Interviewer: The target is a sigma-70 family RNA polymerase sigma factor from Lactobacillales.

Target sequence: MKIYQYEDRLIQLSKELIFYLIKTGSTKEDAQDIAQEVFVKILETELILPVDKVRAWMYRVAIRKYLDLYRRKKRYSEIIEENFLSLPNWQLQPEQNELLYTALNQLDPSSASLLIMKYEQELSIKEMMSILDASESKIKSDLFRARKKLVQILEKEGY

Starting binder: PTLKERLEYKVYDKYHLILFVKKVIIDLEGGDDEEENEKKIKAAEKEVEREKQEALAKVRALN

This is the structural model for those sequences.
């Protein structure tokens, strides 16, 4: 049970991570690539991490990889958009009527990420501090602003 | 997927949004009272689950 339970847990965390990245605006292909890289990295590192810290570490690595990729793609997308129409990220996903993610996609990636970490992934404030390398007060302040932004979007759309 | 299955997915999506928003509003309105907010969130989770199952039962009764 030891080896197979550990591998099964990492596989489930990788699936959770893929779902998380897609929710934040990643394509399915990019999310799968990032999650695979994180999975390989944890296996190669041979770090002895407590089980409760592995999840936060995987998120930290994945989010850094996604933000780097997002910034690179945004730069290319701005060049393309000067001459072409862009596609909404979530419309390239199988689920086209996901109400929550339609609203979250209207937020900046940082705000959407915070709300998903807190309410979807149910990460603790301490886990978020580790993932984002930020103080408790900064996380609480950023969450407060992200919550207000979401409520404003939902009210404007009649939700 | 079948029509019934697609309707079930829409129920799951709707109540997922409802619960997410209830949690956000509870935390926003409750401020620093984290223990009271968590009690309200747990109560909201139970209520939303009940409403979701009622909606699923109606969808599953189609036919």
């Amino acid at each position: 049970m030891k080896i197979y339970q550990y591998e099964d847990r990492l596989i489930q965390l990788s699936k959770e991570l893929i779902f998380y990245l897609i929710k934040t605006g990643s394509t399915k292909e990019d999310a799968q690539d990032i999650a695979q890289e994180v999975f390989v990295k944890i296996l190669e590192t041979e770090l002895i991490l407590p089980v409760d810290k592995v999840r936060a570490w995987m998120y930290r690595v994945a989010i850094r990889k996604y933000l780097d990729l997002y910034r690179r793609k945004k730069r290319y997308s701005e060049i393309i958009e000067e001459n072409f129409l862009s596609l909404p990220n979530w419309q390239l996903q199988p689920e086209q009527n996901e109400l929550l993610y339609t609203a979250l996609n209207q937020l900046d990636p940082s705000s959407a990420s915070l709300l998903i970490m807190k309410y979807e992934q149910e990460l603790s404030i301490k886990e978020m501090m580790s993932i984002l390398d930020a103080s408790e007060s900064k996380i609480k302040s950023d969450l407060f602003r992200a919550r207000k932004k979401l409520v404003q979007i939902l009210e404007k759309e009649g939700y | 997927p079948t029509l019934k299955e697609r309707l079930e997915y829409k129920v799951y999506d709707k109540y997922h949004l409802i619960l997410f928003v209830k949690k956000v509003i509870i935390d926003l309105e409750g401020g620093d009272d984290e223990e009271e907010n968590e009690k309200k969130i747990k109560a909201a989770e139970k209520e939303v689950e009940r409403e979701k199952q009622e909606a699923l039962a109606k969808v599953r009764a189609l036919n």

Every structure and binding effect discussed here is a computed prediction, not a measurement.

In the binder's first helix, Phe20 sits among the target's Leu100, Leu115, Tyr119, Glu120 and Leu150. What does Phe20Tyr mean for binding?

Designer: Reduced binding is predicted. Tyrosine keeps most of those neighbours and hydrogen-bonds to the backbone of Leu115, but binder Glu34 loses its salt bridge to target Lys140. The new bond may not repay the cost of putting a hydroxyl in a largely hydrophobic pocket.

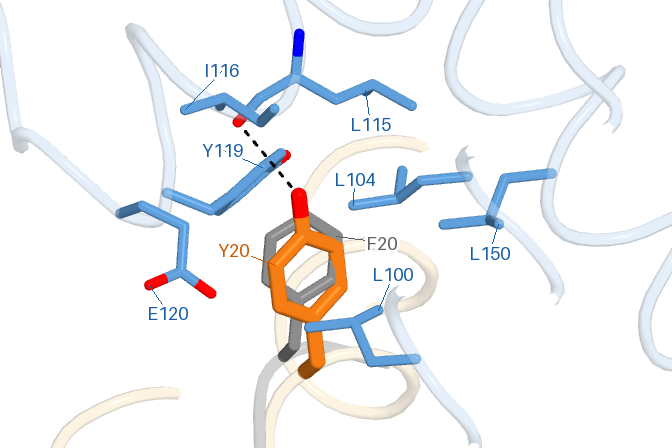
Phe20Tyr near target Leu100, Leu115 and Tyr119, with the old side chain gray, the new one orange and target residues blue. These views use one predicted model apiece and draw its polar contacts as dashes; some don't hold up in repeat predictions, and the text doesn't count them.

Interviewer: Phe20Lys replaces the same ring. Better, worse or a tie?

Designer: Far worse in the prediction, with no reliable placement of the binder. Lysine probably fills the pocket poorly, and burying its charge among leucines would be costly.

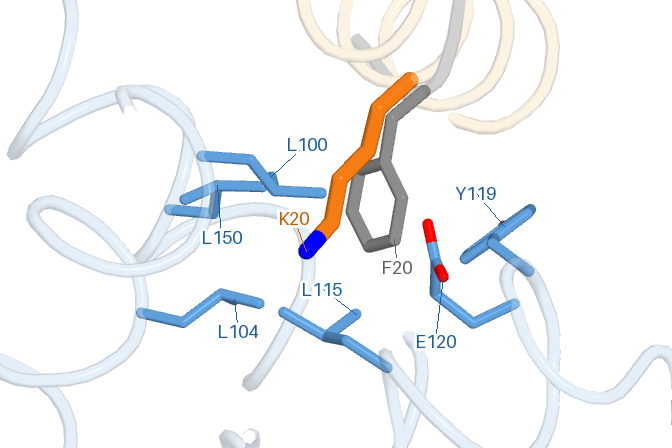
Phe20Lys overlaid on the earlier design's pose, with target Leu100, Leu115 and Tyr119.

Interviewer: Binder Asp13, also in the first helix, lies against target Glu98, a like charge. Is binding increased, decreased or unchanged with Asp13His?

Designer: Predicted binding is decreased. Histidine still touches Glu98 and removes the apparent repulsion, so the contacts don't account for the loss.

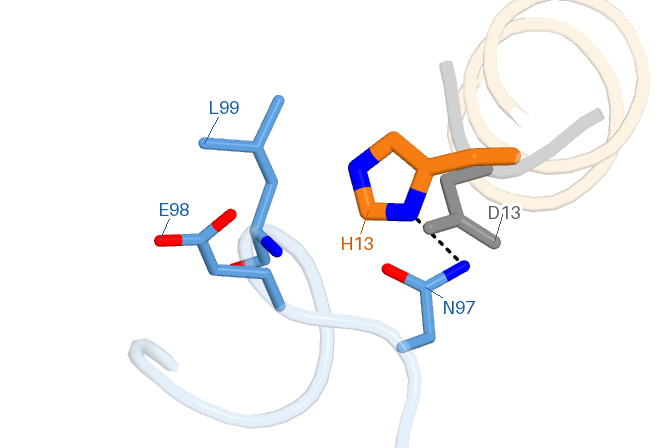
Asp13His beside target Asn97, Glu98 and Leu99.

Interviewer: Further along that helix, Asp27 rests against target Tyr119 and Arg147, hydrogen-bonding to the first and forming a salt bridge with the second. Is Asp27Glu a better binder than the incumbent?

Designer: No, it is predicted to be poorer, although all those interactions survive. Perhaps the longer, more flexible glutamate holds its carboxylate in place less comfortably.

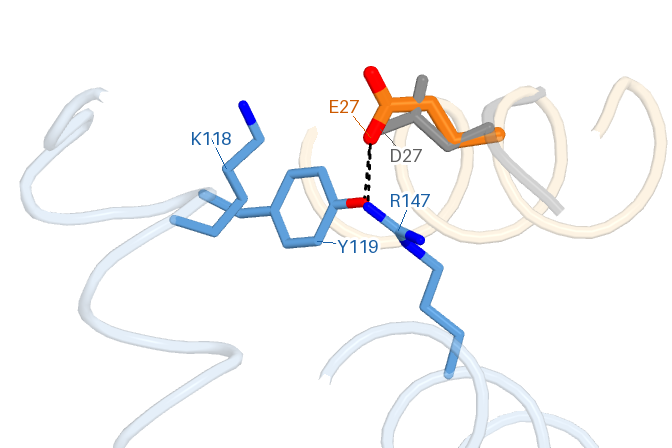
Asp27Glu with target Lys118, Tyr119 and Arg147.

Interviewer: Glu35, in the binder's second helix, has no consistent contact with the target. Does Glu35Asp impair binding?

Designer: No, modelled binding stays about the same. Aspartate keeps the charge and finds no lasting partner either. The starting design remains the incumbent.

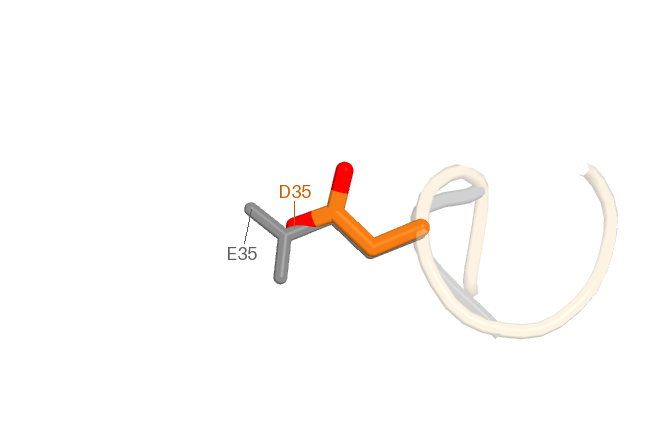
Glu35Asp, with no target residue near enough to draw.

Interviewer: Asp27Leu replaces the binder carboxylate that engages target Tyr119 and Arg147. Which way does it push binding?

Designer: Sharply downward in the prediction, and no dependable binding arrangement emerges. Leucine resembles aspartate in shape but can form neither the hydrogen bond nor the salt bridge, suggesting that shape alone is not enough here.

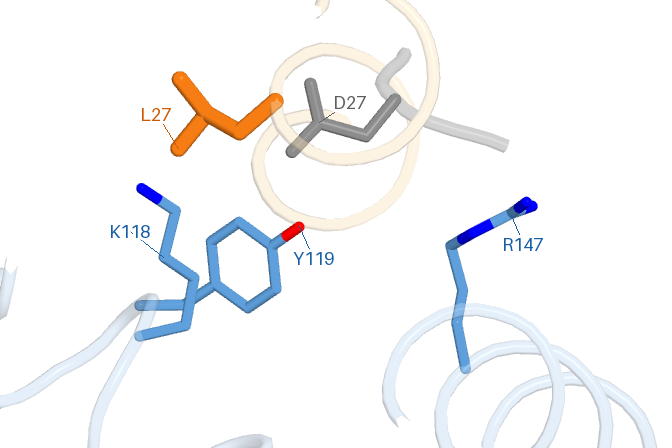
Asp27Leu with target Lys118, Tyr119 and Arg147.

Interviewer: Asp13Arg reverses the binder's charge beside target Glu98. What is the consequence for binding?

Designer: It is predicted to weaken. Arginine forms salt bridges with target Glu95 and Glu98. Elsewhere, binder Val24 gains contact with target Leu150, while binder Leu17 loses target Leu99. Since histidine also fares worse, the like-charge pairing is probably no great liability, though the contacts don't show why aspartate is preferred.

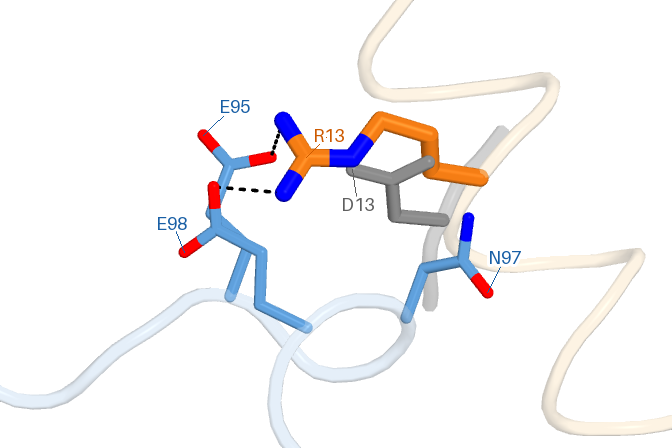
Asp13Arg near target Glu95, Asn97 and Glu98.

Interviewer: Leu28, late in the binder's first helix, nestles against target Phe144, Arg147 and Lys148. Would you call Leu28Val better, worse or a tie?

Designer: Worse, by prediction. Of the three, valine reaches only Arg147. Binder Lys23 gains a hydrogen bond to the backbone of target Tyr119, but that apparently cannot make up for the shorter side chain's lost packing.

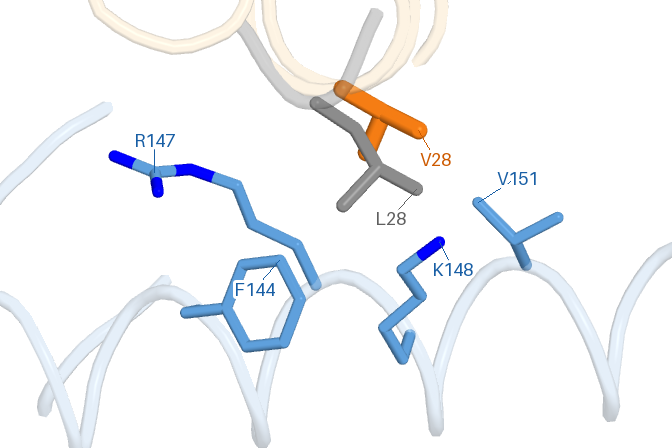
Leu28Val with target Phe144, Arg147, Lys148 and Val151.

Interviewer: Midway along that helix, Leu17 touches target Leu99 and Leu100. Does Leu17Ala increase binding, decrease it or leave it unchanged?

Designer: Predicted binding increases, and this design becomes the incumbent. Alanine keeps Leu100 and gives up Leu99. Binder Val24 now meets target Leu150 while binder Phe20 leaves it, binder His16 loses its hydrogen bond to target Glu120, and binder Asp13 is no longer close to target Glu98. The small side chain may let the helix settle more favorably.

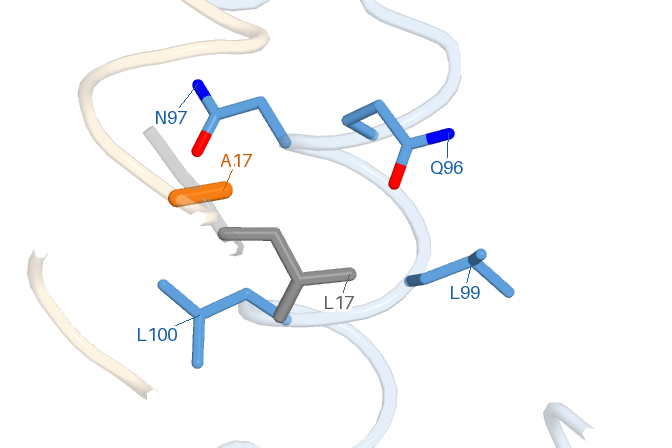
Leu17Ala beside target Gln96, Asn97, Leu99 and Leu100.

Interviewer: Lys10, earlier in the helix, has no stable partner on the target. Does adding Lys10Leu make a better binder than the incumbent?

Designer: No, the prediction is for a poorer one. Leucine merely grazes target Glu95, so it probably adds hydrophobic surface without burying much of it.

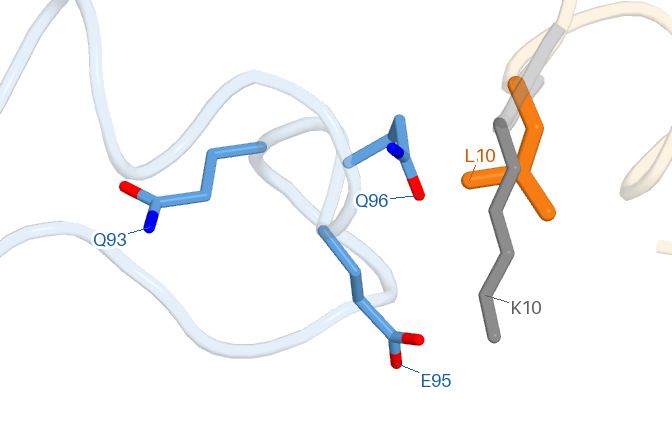
Lys10Leu near target Gln93, Glu95 and Gln96.

Interviewer: In the incumbent, binder Phe20 is surrounded by target Leu100, Leu104, Leu115, Tyr119 and Glu120. Does Phe20Arg impair binding?

Designer: Yes, predicted binding is severely impaired, and the binder's position becomes uncertain. As with lysine, the likely problem is a charge in a leucine-lined pocket, even with Glu120 nearby.

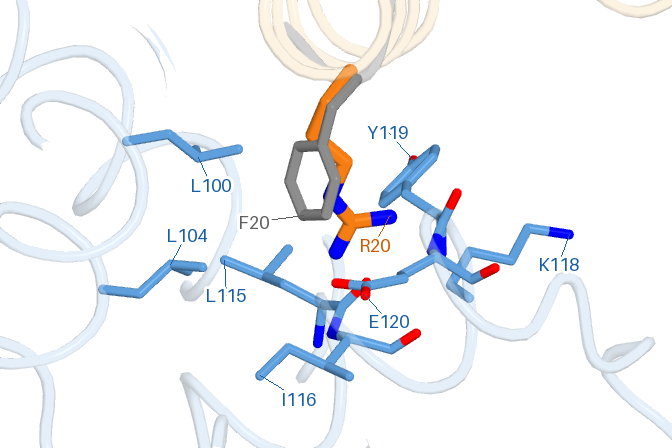
Phe20Arg overlaid on the earlier design's pose, with target Leu100, Leu104, Leu115 and Glu120.

Interviewer: Binder Asp27 still has its hydrogen bond to target Tyr119 and salt bridge to Arg147. In which direction does Asp27Gln move binding?

Designer: Steeply downward, as modelled. Glutamine keeps the hydrogen bond and touches both residues, but the salt bridge is gone. Both neutral replacements cost a great deal and glutamate costs less, which points to the negative charge as the main requirement.

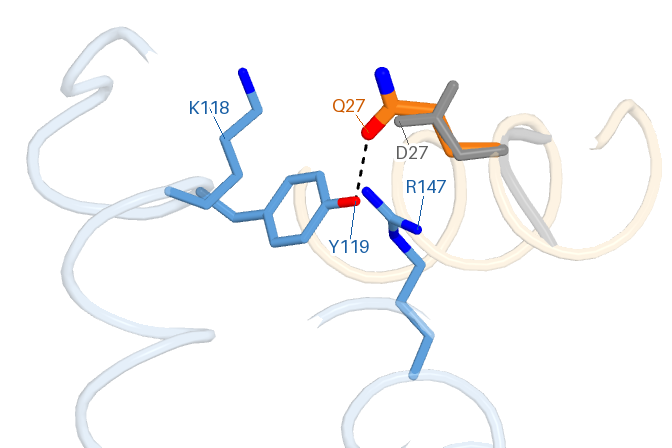
Asp27Gln with target Tyr119 and Arg147, the old binder overlaid on the new pose.

Interviewer: Lys14, within the binder's first helix, only brushes target Gln96. How would you sum up Lys14Pro?

Designer: Reduced binding is expected. Proline sits against Gln96 and the binder shifts. Its Leu7 meets target Phe19, and its Asp13 trades packing against target Asn97 for a backbone hydrogen bond. Proline lacks the amide hydrogen a helix relies on, so distortion may outweigh the new contacts.

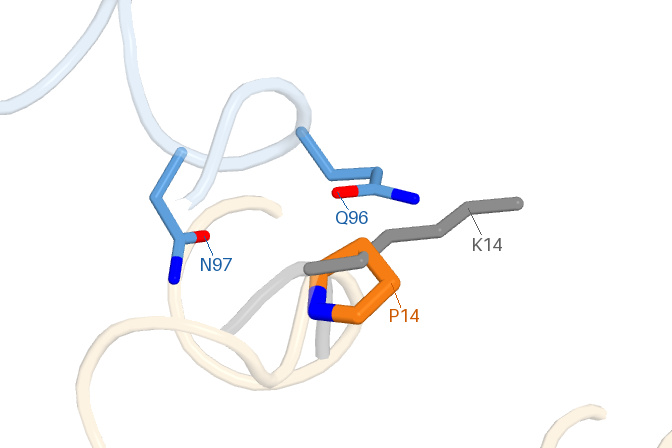
Lys14Pro beside target Gln96 and Asn97.

Interviewer: Binder Val24, a turn beyond Phe20, fits against target Tyr119, Arg147 and Leu150. Is Val24Leu better, worse or tied?

Designer: It is predicted to be worse. Leucine keeps all three and adds target Leu115. Binder Lys23 gains a hydrogen bond to the backbone of Tyr119, while binder Asp13 loses target Asn97. The extra bulk may nudge the helix out of its preferred seat.

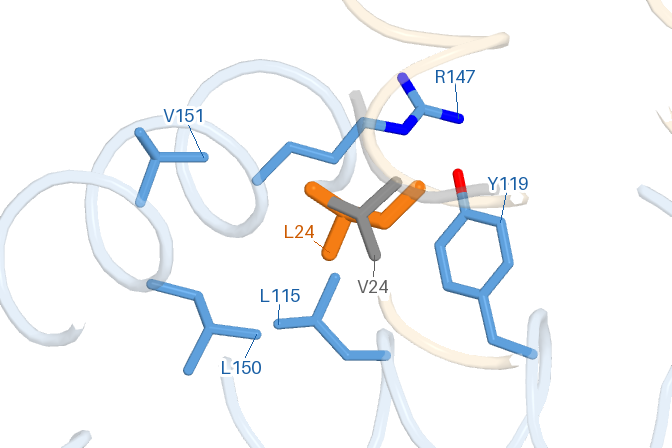
Val24Leu among target Leu115, Tyr119, Arg147 and Leu150.

Interviewer: Lys10Glu reverses the charge of a binder residue with no regular target contact. Is binding increased, decreased or unchanged?

Designer: Increased in the prediction, so the design carrying Leu17Ala and Lys10Glu is the new incumbent. Glutamate forms a salt bridge with target Arg71, hydrogen-bonds to Tyr76 and lies against Tyr76 and Trp90. The pose changes, bringing binder Pro1 to target Thr24 and Gly25, and binder Leu3 to target Ile79. The carboxylate seems to anchor a broader interface through polar bonds that leucine could not make.

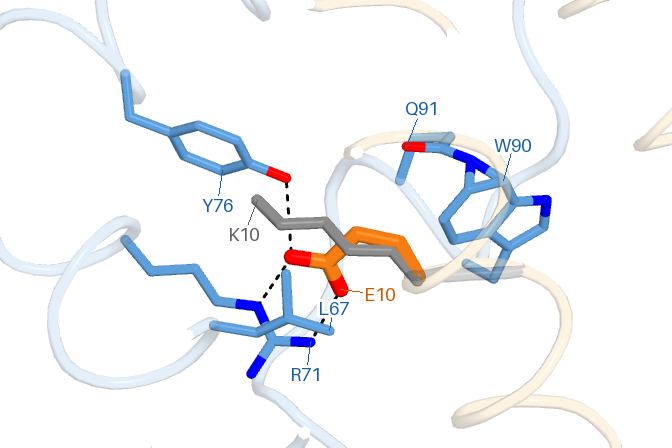
Lys10Glu with target Arg71, Tyr76 and Trp90, the old binder overlaid on the new pose.

Interviewer: Binder Ala17 now touches target Asn97 and Leu100. Does Ala17Ile improve on the incumbent?

Designer: No, it is predicted to bind far more poorly. Isoleucine makes no lasting target contact, the binder moves, and its Pro1 and Leu3 lose their partners. With alanine outperforming both leucine and isoleucine, this spot appears to have little room.

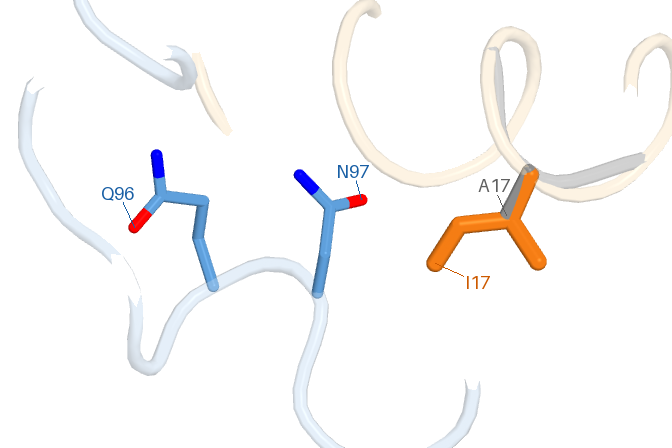
Ala17Ile near target Gln96 and Asn97, the old binder overlaid on the new pose.

Interviewer: Lys23, in the binder's first helix, lies along target Tyr119 and forms a salt bridge with Glu122. Does Lys23Leu impair binding?

Designer: Yes, the predicted loss is large. Leucine retains Tyr119 but cannot pair with Glu122, and the binder repositions. Its Phe20 regains target Leu150, but its Pro1 loses target Gly25, its Tyr9 loses target Leu67, and its Glu10 no longer hydrogen-bonds to target Tyr76. The salt bridge may help hold the whole helix in register.

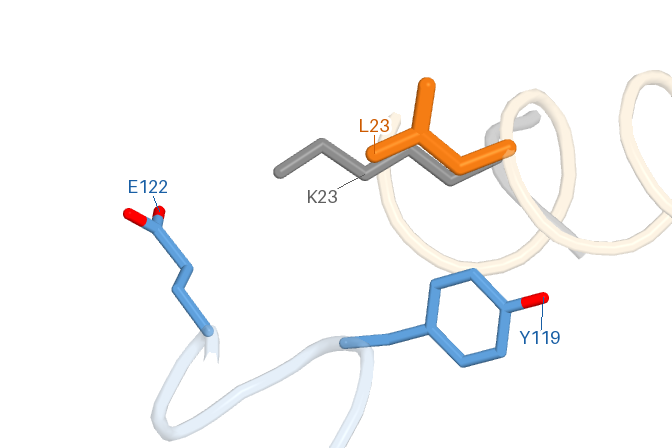
Lys23Leu with target Tyr119 and Glu122.

Interviewer: Which design comes out best overall?

Designer: The one with Leu17Ala and Lys10Glu. It is predicted to bind far better than the starting design, and its interface is modelled with confidence.

Final sequence: PTLKERLEYEVYDKYHAILFVKKVIIDLEGGDDEEENEKKIKAAEKEVEREKQEALAKVRALN

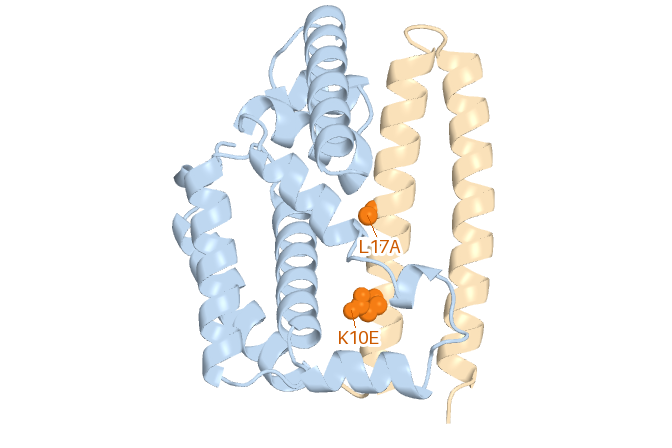
The final complex, with the target pale blue, the binder pale orange and side chains that differ from the start as orange spheres.

Interviewer: What does this target want from a binder?

Designer: The predictions favor an interface carried mainly by the binder's first helix, with hydrophobic side chains of particular sizes. Phenylalanine at binder position 20 suits the pocket formed by target Leu100, Leu104, Leu115 and Tyr119. Position 17 prefers a small alanine beside target Leu100, position 24 a compact valine against target Leu150, and position 28 a leucine long enough to reach target Phe144 and Lys148.

They also favor three charged anchors on the binder: Glu10 for target Arg71 and Tyr76, Lys23 for target Glu122, and Asp27 for target Arg147 and Tyr119. Binder Leu3, Leu7 and Tyr9 extend the modelled interface over target Ile79, Ile80, Phe84 and Leu67, though their individual contributions are untested.

The largest predicted losses come from a positive charge at binder position 20, a neutral residue at 23 or 27, or isoleucine at 17. The predictions also discourage a hydroxyl on the ring at 20, proline at 14, and histidine or arginine at 13. Extra contacts, even salt bridges, do not by themselves make a better design here.